A binder to this site on the cysteine-rich CPCC domain-containing protein from Tenericutes bacterium ADurb.BinA124 faced a mixed chemical problem. Across several loops and a helical stretch, acidic and basic side chains lay among aromatic and aliphatic ones, so covering nonpolar surface risked leaving a nearby charge without water or a partner. The binder was a nanobody (VHH), numbered here sequentially along its chain, as is the target. All structures and binding effects came from computer models of the interface, not from measurement.

Target sequence: MEEQRIKDGMKECMVCHNFTLPKKSKFEICEICKWQNDEVAHDNPDEPSGGPNEMSLNEARKAWREGRPIK

Starting nanobody, the first running best: QVQLVESGGGLVQAGGSLRLSCAASERIDSFNGMGWFRQAPGKEREFVAAIYIASGYLDYADSVKGRFTISRDNNKNTISLQMNSLKPEDTAVYYCAAPVLRLSGGRYERTFHWGQGTQVTVSS

Here is the predicted structure of the unmutated complex.
């Protein structure tokens, strides 16, 4: 299971891997890729969490890799 | 504006190795990654591997994990793809790709820049 890294006081977005989230973010939206941080989605990356994102984490990663919007 | 030039393709027997390189003409923004896609005849272009420059995160398609390694050259705007344990199904044109982020109207937009491709052929 991947951990979100911290760099310069910012937390890693687990979709685009930029450091765009507040250190204590639980639900902030990444300004770059628009993934909303969601611990349940990160713990179950192949399943939609039932939370703020329509996609699972791995679906969002695939969309990002291919240049499609994240929902 | 950004130009990407691939090299290192060729013909190799199954089980063999190749190393691809991609040189970028400009410095790539830390919010952009660089990576590799491939396209076999009659198939859609598919993701292979990427390096996310800001974090150093390495990302691989499931079909190549454990066999391919993407890396960045410390001296250059160059990435490489070390391809080991090659299989006939790895036969494809390999494209280097660099997403460029532009902030437009308060939103980030991504545009992919592509190289011209280098042929990799793996014989059985």
């Amino acid at each position: 299971m991947e951990e979100q890294r911290i760099k310069d006081g910012m937390k890693e977005c687990m979709v685009c891997h930029n450091f765009t989230l507040p250190k204590k973010s639980k639900f902030e939206i990444c300004e770059i890729c628009k993934w909303q941080n969601d611990e349940v989605a990160h713990d179950n990356p192949d399943e939609p969490s039932g939370g703020p994102n329509e996609m699972s984490l791995n679906e969002a990663r695939k969309a990002w890799r291919e240049g499609r919007p994240i929902k | 504006q950004v130009q990407l030039v691939e090299s290192g393709g060729g013909l190799v027997q199954a089980g063999g190795s190749l190393r691809l390189s991609c040189a970028a003409s400009e410095r790539i923004d830390s919010f952009n990654g660089m990576g590799w896609f491939r396209q076999a005849p009659g198939k859609e272009r598919e993701f292979v591997a990427a390096i996310y420059i800001a974090s150093g995160y390495l990302d691989y398609a499931d079909s190549v994990k454990g066999r391919f390694t993407i890396s960045r050259d410390n001296n250059k705007n160059t990435i490489s793809l070390q391809m080991n344990s090659l299989k006939p199904e790895d036969t494809a044109v390999y494209y280097c790709a660099a997403p460029v982020l532009r902030l437009s109207g308060g939103r980030y937009e991504r545009t992919f820049h592509w190289g011209q491709g280098t042929q990799v052929t793996v014989s059985s």

The first mutant had arginine in place of Ser30 in CDR1 and, in CDR2, tryptophan in place of Ser55 and isoleucine in place of Tyr57. Ser30 had no steady contact. Ser55 hydrogen-bonded to target Arg5 and the His17 backbone and lay against His17 and Phe19, while Tyr57 touched Glu2 and His17 and hydrogen-bonded to the former. Computed binding went down sharply, and no reliable pose emerged. Crowding at position 55 was plausible, but no single replacement could be blamed.

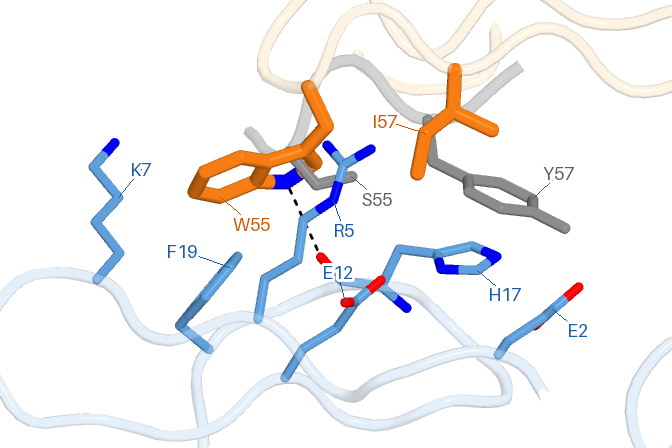
Tryptophan in place of Ser55 and isoleucine in place of Tyr57 near target Glu2, Arg5, His17 and Phe19, with old side chains gray, new ones orange and target residues blue. Only one of the repeated predictions is pictured each time, with dashes for its possible hydrogen bonds; a bond that most other predictions lack is treated as absent in the text.

In CDR3, tryptophan was tried in place of Phe112, whose ring rested on target Glu66 and Gly67. This mutant scored far below the running best and could not be placed with confidence. The larger indole may not have fitted where a phenyl ring lay close to the target backbone.

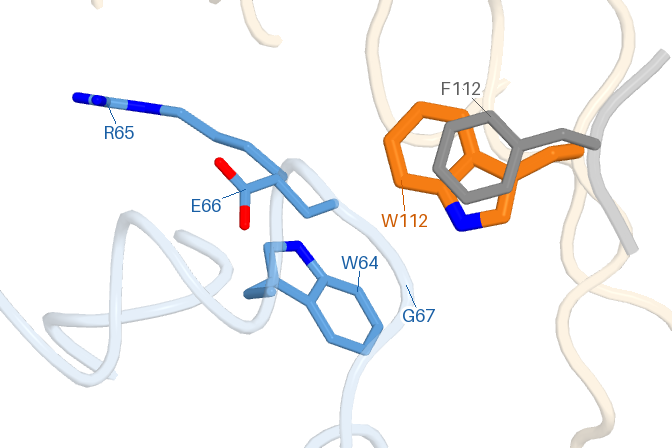
Tryptophan in place of Phe112, beside target Glu66 and Gly67.

Another mutant put arginine in place of Tyr52 and aspartate in place of both Ser55 and Tyr57. Tyr52 had lain against target Cys16 and His17, and the other two also met His17. The combination was predicted to diminish binding greatly and gave no dependable pose. Trading both rings for charges probably stripped the cover from His17, though the individual effects were not separable.

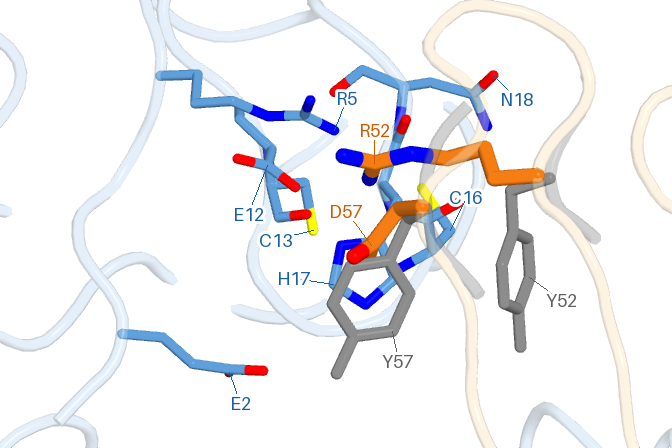
Arginine in place of Tyr52 and aspartate in place of Tyr57, laid onto the earlier pose near target Glu2, Cys16 and His17.

Methionine went in place of Pro99, a CDR3 residue with no steady target contact. Computed binding went up, and this mutant became the running best. Met99 reached target Trp64, while binder Asn32 gained a hydrogen bond to Trp64 and binder Arg110 gained contact with Gly67. The flexible thioether probably suited the indole surface, although removing proline may also have let the loop resettle.

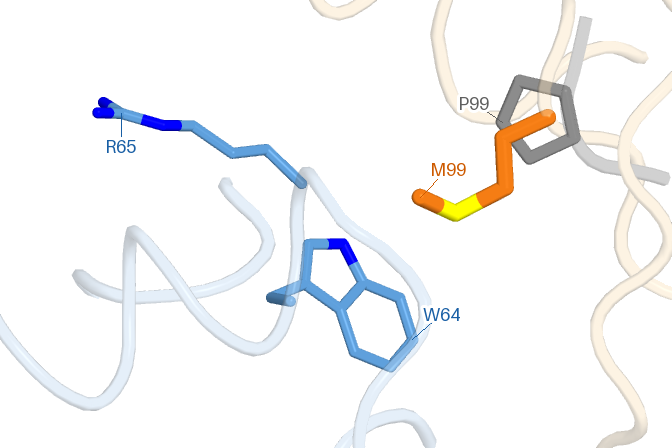
Methionine in place of Pro99, near target Trp64 and Arg65.

On the Met99 background came histidine in place of Ser55, asparagine in place of Asp59 and phenylalanine in place of Tyr108. Ser55 had sat among target Arg5, His17 and Phe19, Asp59 in CDR2 had formed a salt bridge with Arg65, and Tyr108 in CDR3 had covered Glu31 and Ile32. The mutant scored far below the running best, with its position on the target uncertain. Losing the charge pair or enlarging residue 55 could each have contributed.

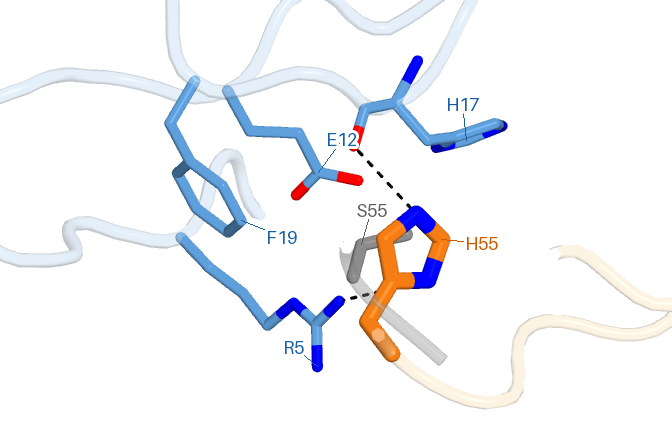
Histidine in place of Ser55, with target Arg5, Glu12, His17 and Phe19.

Leucine in place of Tyr108 tested the contact with target Glu31 and Ile32 on its own. It was predicted to diminish binding. Leu108 still met Ile32 but no longer reached Glu31, suggesting that a branched aliphatic group covered this patch less well than a broad ring.

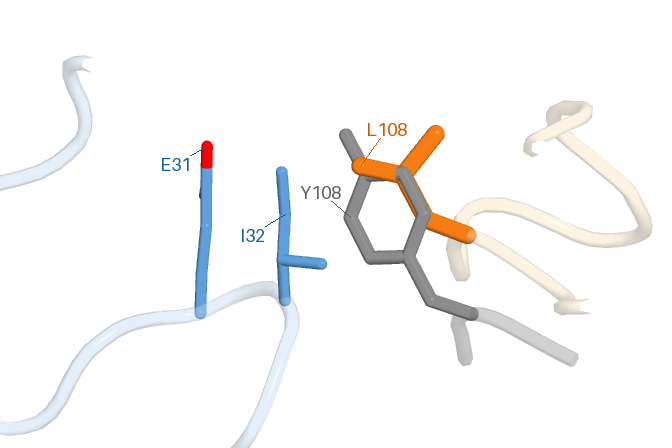
Leucine in place of Tyr108, next to target Glu31 and Ile32.

Threonine in place of Ser55 added a methyl group to the residue that hydrogen-bonded with target Arg5 and His17. Computed binding stayed about level, and serine was retained. Thr55 kept the bond to the His17 backbone and touched Arg5, Glu12, His17 and Phe19, but lacked the backbone bond to Arg5. The added packing may have offset that loss.

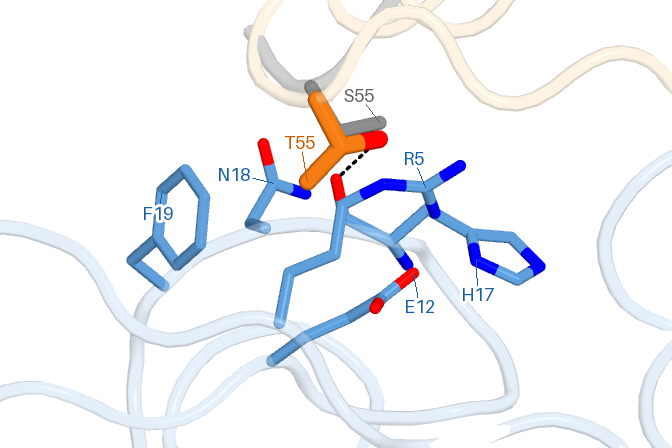
Threonine in place of Ser55, among target Arg5, Glu12, His17 and Phe19.

Tryptophan was substituted in place of Arg110, a CDR3 residue that hydrogen-bonded to the backbone of target Trp64, Gly67 and Arg68 and leaned on Trp64 and Gly67. The mutant scored about even with the running best and was not adopted. Trp110 kept only the interactions with Trp64. Elsewhere, binder Asn32 lost its bond to Trp64, and Ser55 lost its Arg5 bond and its packing against His17. The contacts did not explain why these losses cost so little.

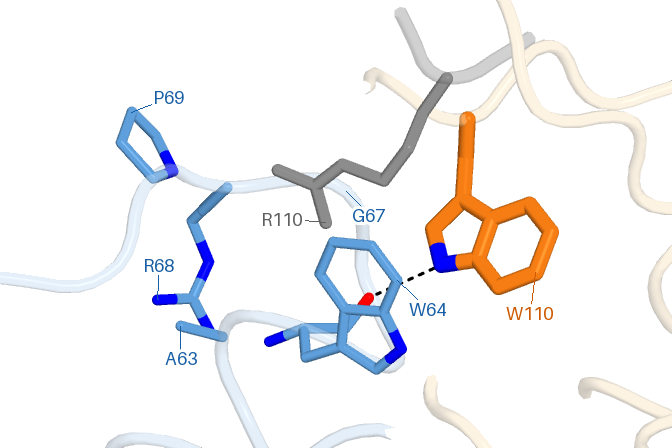
Tryptophan in place of Arg110, near target Trp64, Gly67 and Arg68.

A CDR3 mutant combined tryptophan in place of Tyr108, glutamine in place of Arg110 and tyrosine in place of Thr111. Tyr108 had covered target Glu31 and Ile32, Arg110 had engaged Trp64, Gly67 and Arg68, and Thr111 had no steady contact. Together they were predicted to boost binding, and all three joined the running best. Trp108 lay on Ile32, Gln110 kept the packing and backbone bond to Trp64, and Tyr111 made no lasting contact. Binder Asn32 lost its bond to Trp64. Better cover of Ile32 or less positive charge near Arg68 might have helped, but the contacts showed no clear gain and no replacement was isolated.

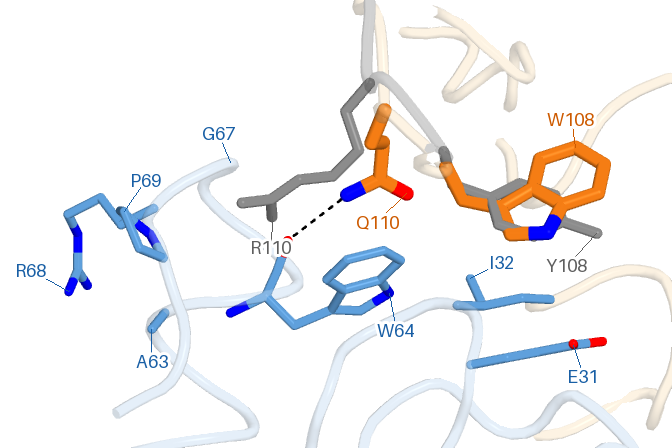
Glutamine in place of Arg110 and tryptophan in place of Tyr108, with target Glu31, Ile32, Trp64 and Gly67.

Serine was then put in place of Leu101, a CDR3 side chain spanning target Ile32 and Trp64. Computed binding went down. Ser101 only grazed those residues, and binder Tyr52 lost its packing on Trp64 while Gln110 lost its backbone bond there. Leucine apparently filled a nonpolar space and steadied its neighbours in a way that a short, polar side chain could not.

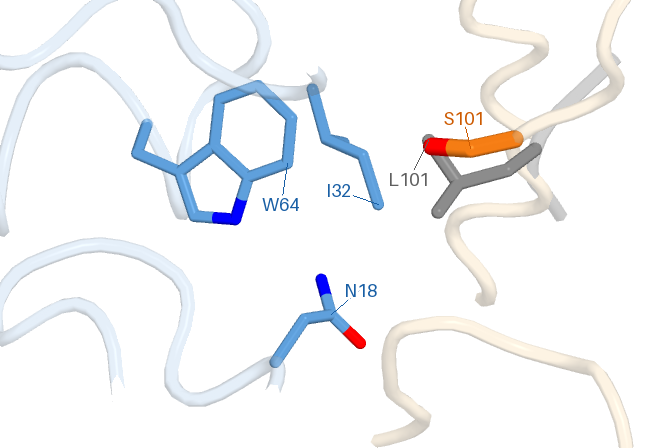
Serine in place of Leu101, near target Asn18, Ile32 and Trp64.

One mutant carried valine in place of Ser55, histidine in place of Asp59 and tyrosine in place of Gln110. The old residues had hydrogen-bonded to target Arg5 and His17, paired with Arg65, and held Trp64, respectively. It scored far below the running best. The nanobody was modelled in a different pose, with Val55 on target Glu28, His59 at Gln36 and Pro52, and Tyr110 among Phe27, Asp38, Val40, Ser49 and Gly51. Removing a hydroxyl and a salt bridge together may have unsettled the original arrangement.

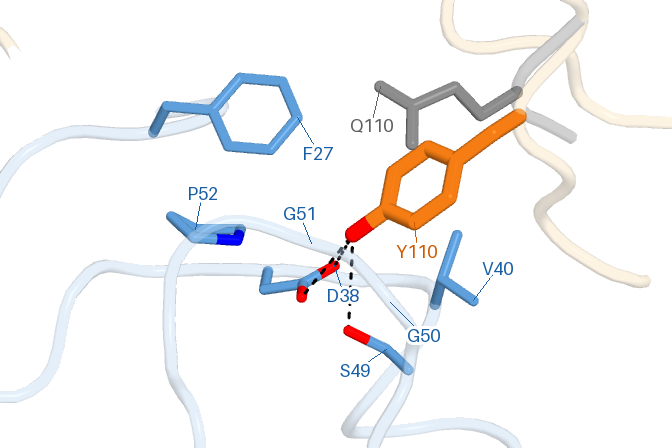
Tyrosine in place of Gln110 near target Phe27, Asp38, Val40 and Ser49, with the old binder laid onto the new pose.

Tyrosine in place of Gln110 was also tried alone, at the contact with target Trp64 and its backbone. This replacement was predicted to diminish binding. Tyr110 kept those interactions, added a hydrogen bond to Trp64 and touched Gly67, so the contacts did not account for the decline. Bulk alone was an unconvincing reason, since tryptophan had been tolerated here earlier.

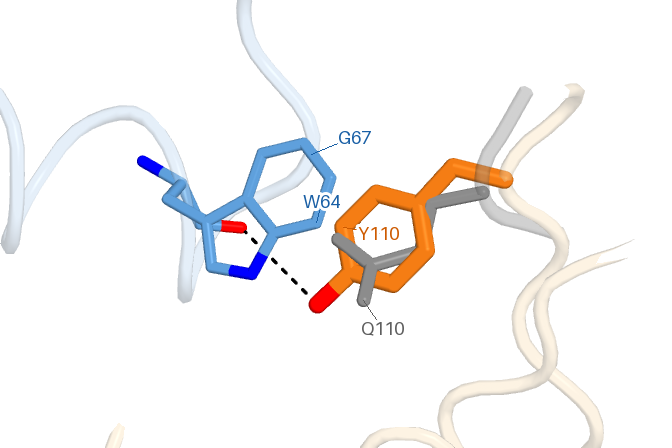
Tyrosine in place of Gln110, beside target Trp64 and Gly67.

With arginine in place of Trp108, the ring resting on target Ile32 gave way to a flexible cation. The mutant scored below the running best. Arg108 hardly reached Ile32 and formed no salt bridge with nearby Glu31, so it seemed to surrender nonpolar contact without compensation.

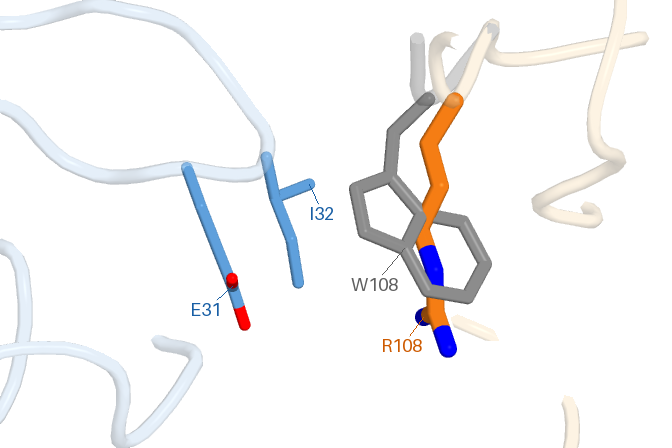
Arginine in place of Trp108, near target Glu31 and Ile32.

Tryptophan in place of Tyr57 altered a residue that hydrogen-bonded to target Glu2 and lay against His17. Computed binding was essentially unchanged, and tyrosine stayed. Trp57 preserved the His17 contact without the Glu2 bond, suggesting that the ring mattered more than the hydroxyl.

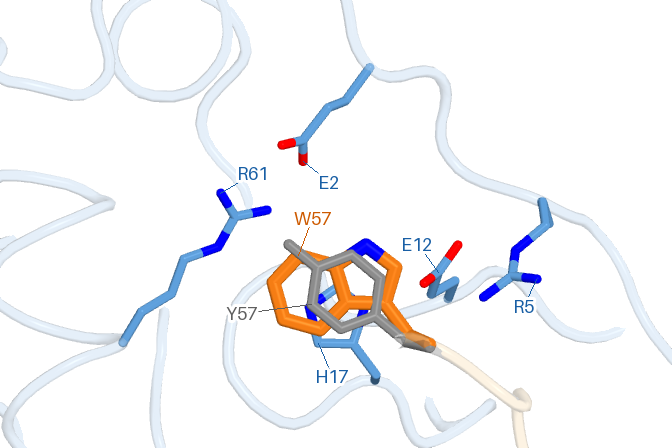
Tryptophan in place of Tyr57, with target Glu2, Arg5 and His17.

A further mutant had tyrosine in place of Asp59, glutamate in place of Trp108 and tyrosine in place of Gln110, at the contacts with target Arg65, Ile32 and Trp64, respectively. Computed binding went down steeply, and no credible pose was found. Tyr110 had already been unfavorable alone, and the missing salt bridge and an acid near target Glu31 probably compounded the loss.

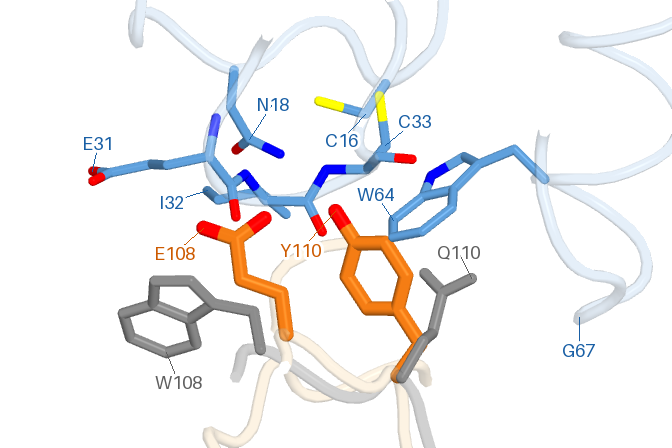
Tyrosine in place of Gln110 and glutamate in place of Trp108, laid onto the earlier pose near target Glu31, Ile32 and Trp64.

Valine was introduced in place of Ala54, a CDR2 residue whose backbone hydrogen-bonded to target Lys7. The mutant scored above the running best and succeeded it. Val54 kept that bond and reached Phe19, while binder Tyr52 gained contact with Cys16 and Ser55 added a hydrogen bond to Arg5. The small nonpolar extension likely seated CDR2 more snugly.

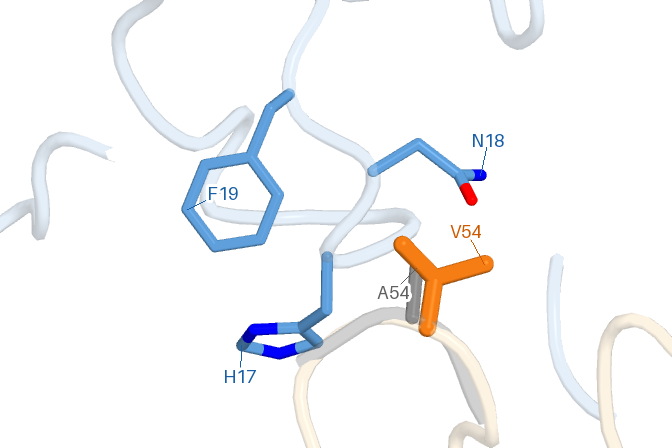
Valine in place of Ala54, near target His17, Asn18 and Phe19.

Lysine went in place of Phe112, which at this stage rested on target Gly67. It was predicted to diminish binding severely. Lys112 hydrogen-bonded to the Arg65 backbone but gave up the Gly67 contact. Taken with the tryptophan result, this suggested a need for a flat ring of limited size.

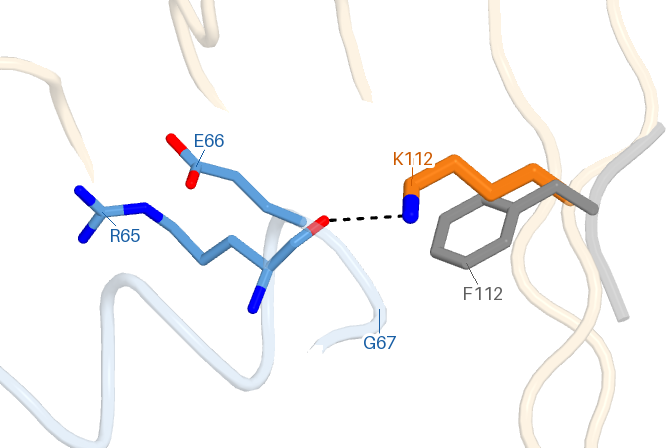
Lysine in place of Phe112, beside target Arg65, Glu66 and Gly67.

The best design overall carried Val54, Met99, Trp108, Gln110 and Tyr111. It scored far above the starting nanobody, and its modelled interface was of moderate confidence.

Final sequence: QVQLVESGGGLVQAGGSLRLSCAASERIDSFNGMGWFRQAPGKEREFVAAIYIVSGYLDYADSVKGRFTISRDNNKNTISLQMNSLKPEDTAVYYCAAMVLRLSGGRWEQYFHWGQGTQVTVSS

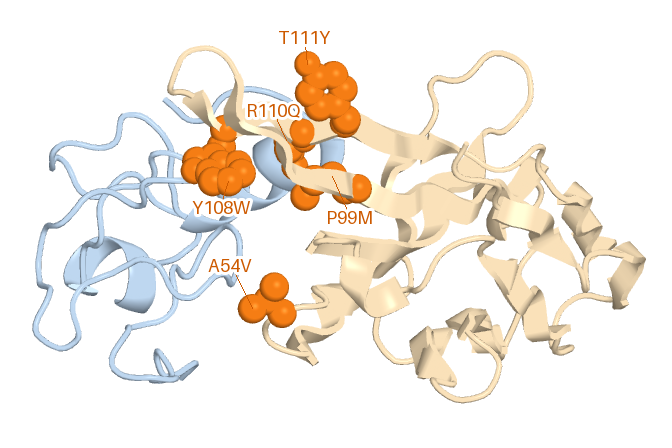
The whole final complex, with the target pale blue, the binder pale orange and the side chains that differ from the start shown as orange spheres.

The predictions favored a binder that held two regions of the target. Around target Trp64 and Ile32, they favored nonpolar cover from binder Met99 and Leu101, a broad aromatic ring at 108, and phenylalanine at 112 against target Gly67. Position 110 bonded to the Trp64 backbone, with glutamine preferred to tyrosine. Around target His17 and Phe19, they favored valine at binder position 54, a small hydroxyl side chain at 55 and aromatic rings at 52 and 57, although Tyr52 was never varied alone. Between these regions, binder Asp59 paired with target Arg65, which framework Phe47 also touched. Every mutant lacking that aspartate scored far lower, though always with other replacements present.

The predictions argued against serine at binder position 101, leucine or arginine at 108, and tryptophan or lysine at 112. Bulky or charged residues at 55 also looked risky, on the weaker evidence of combined replacements. The clearest computed gains from single replacements came from extending a nonpolar side chain toward a target aromatic ring while leaving the polar anchors in place.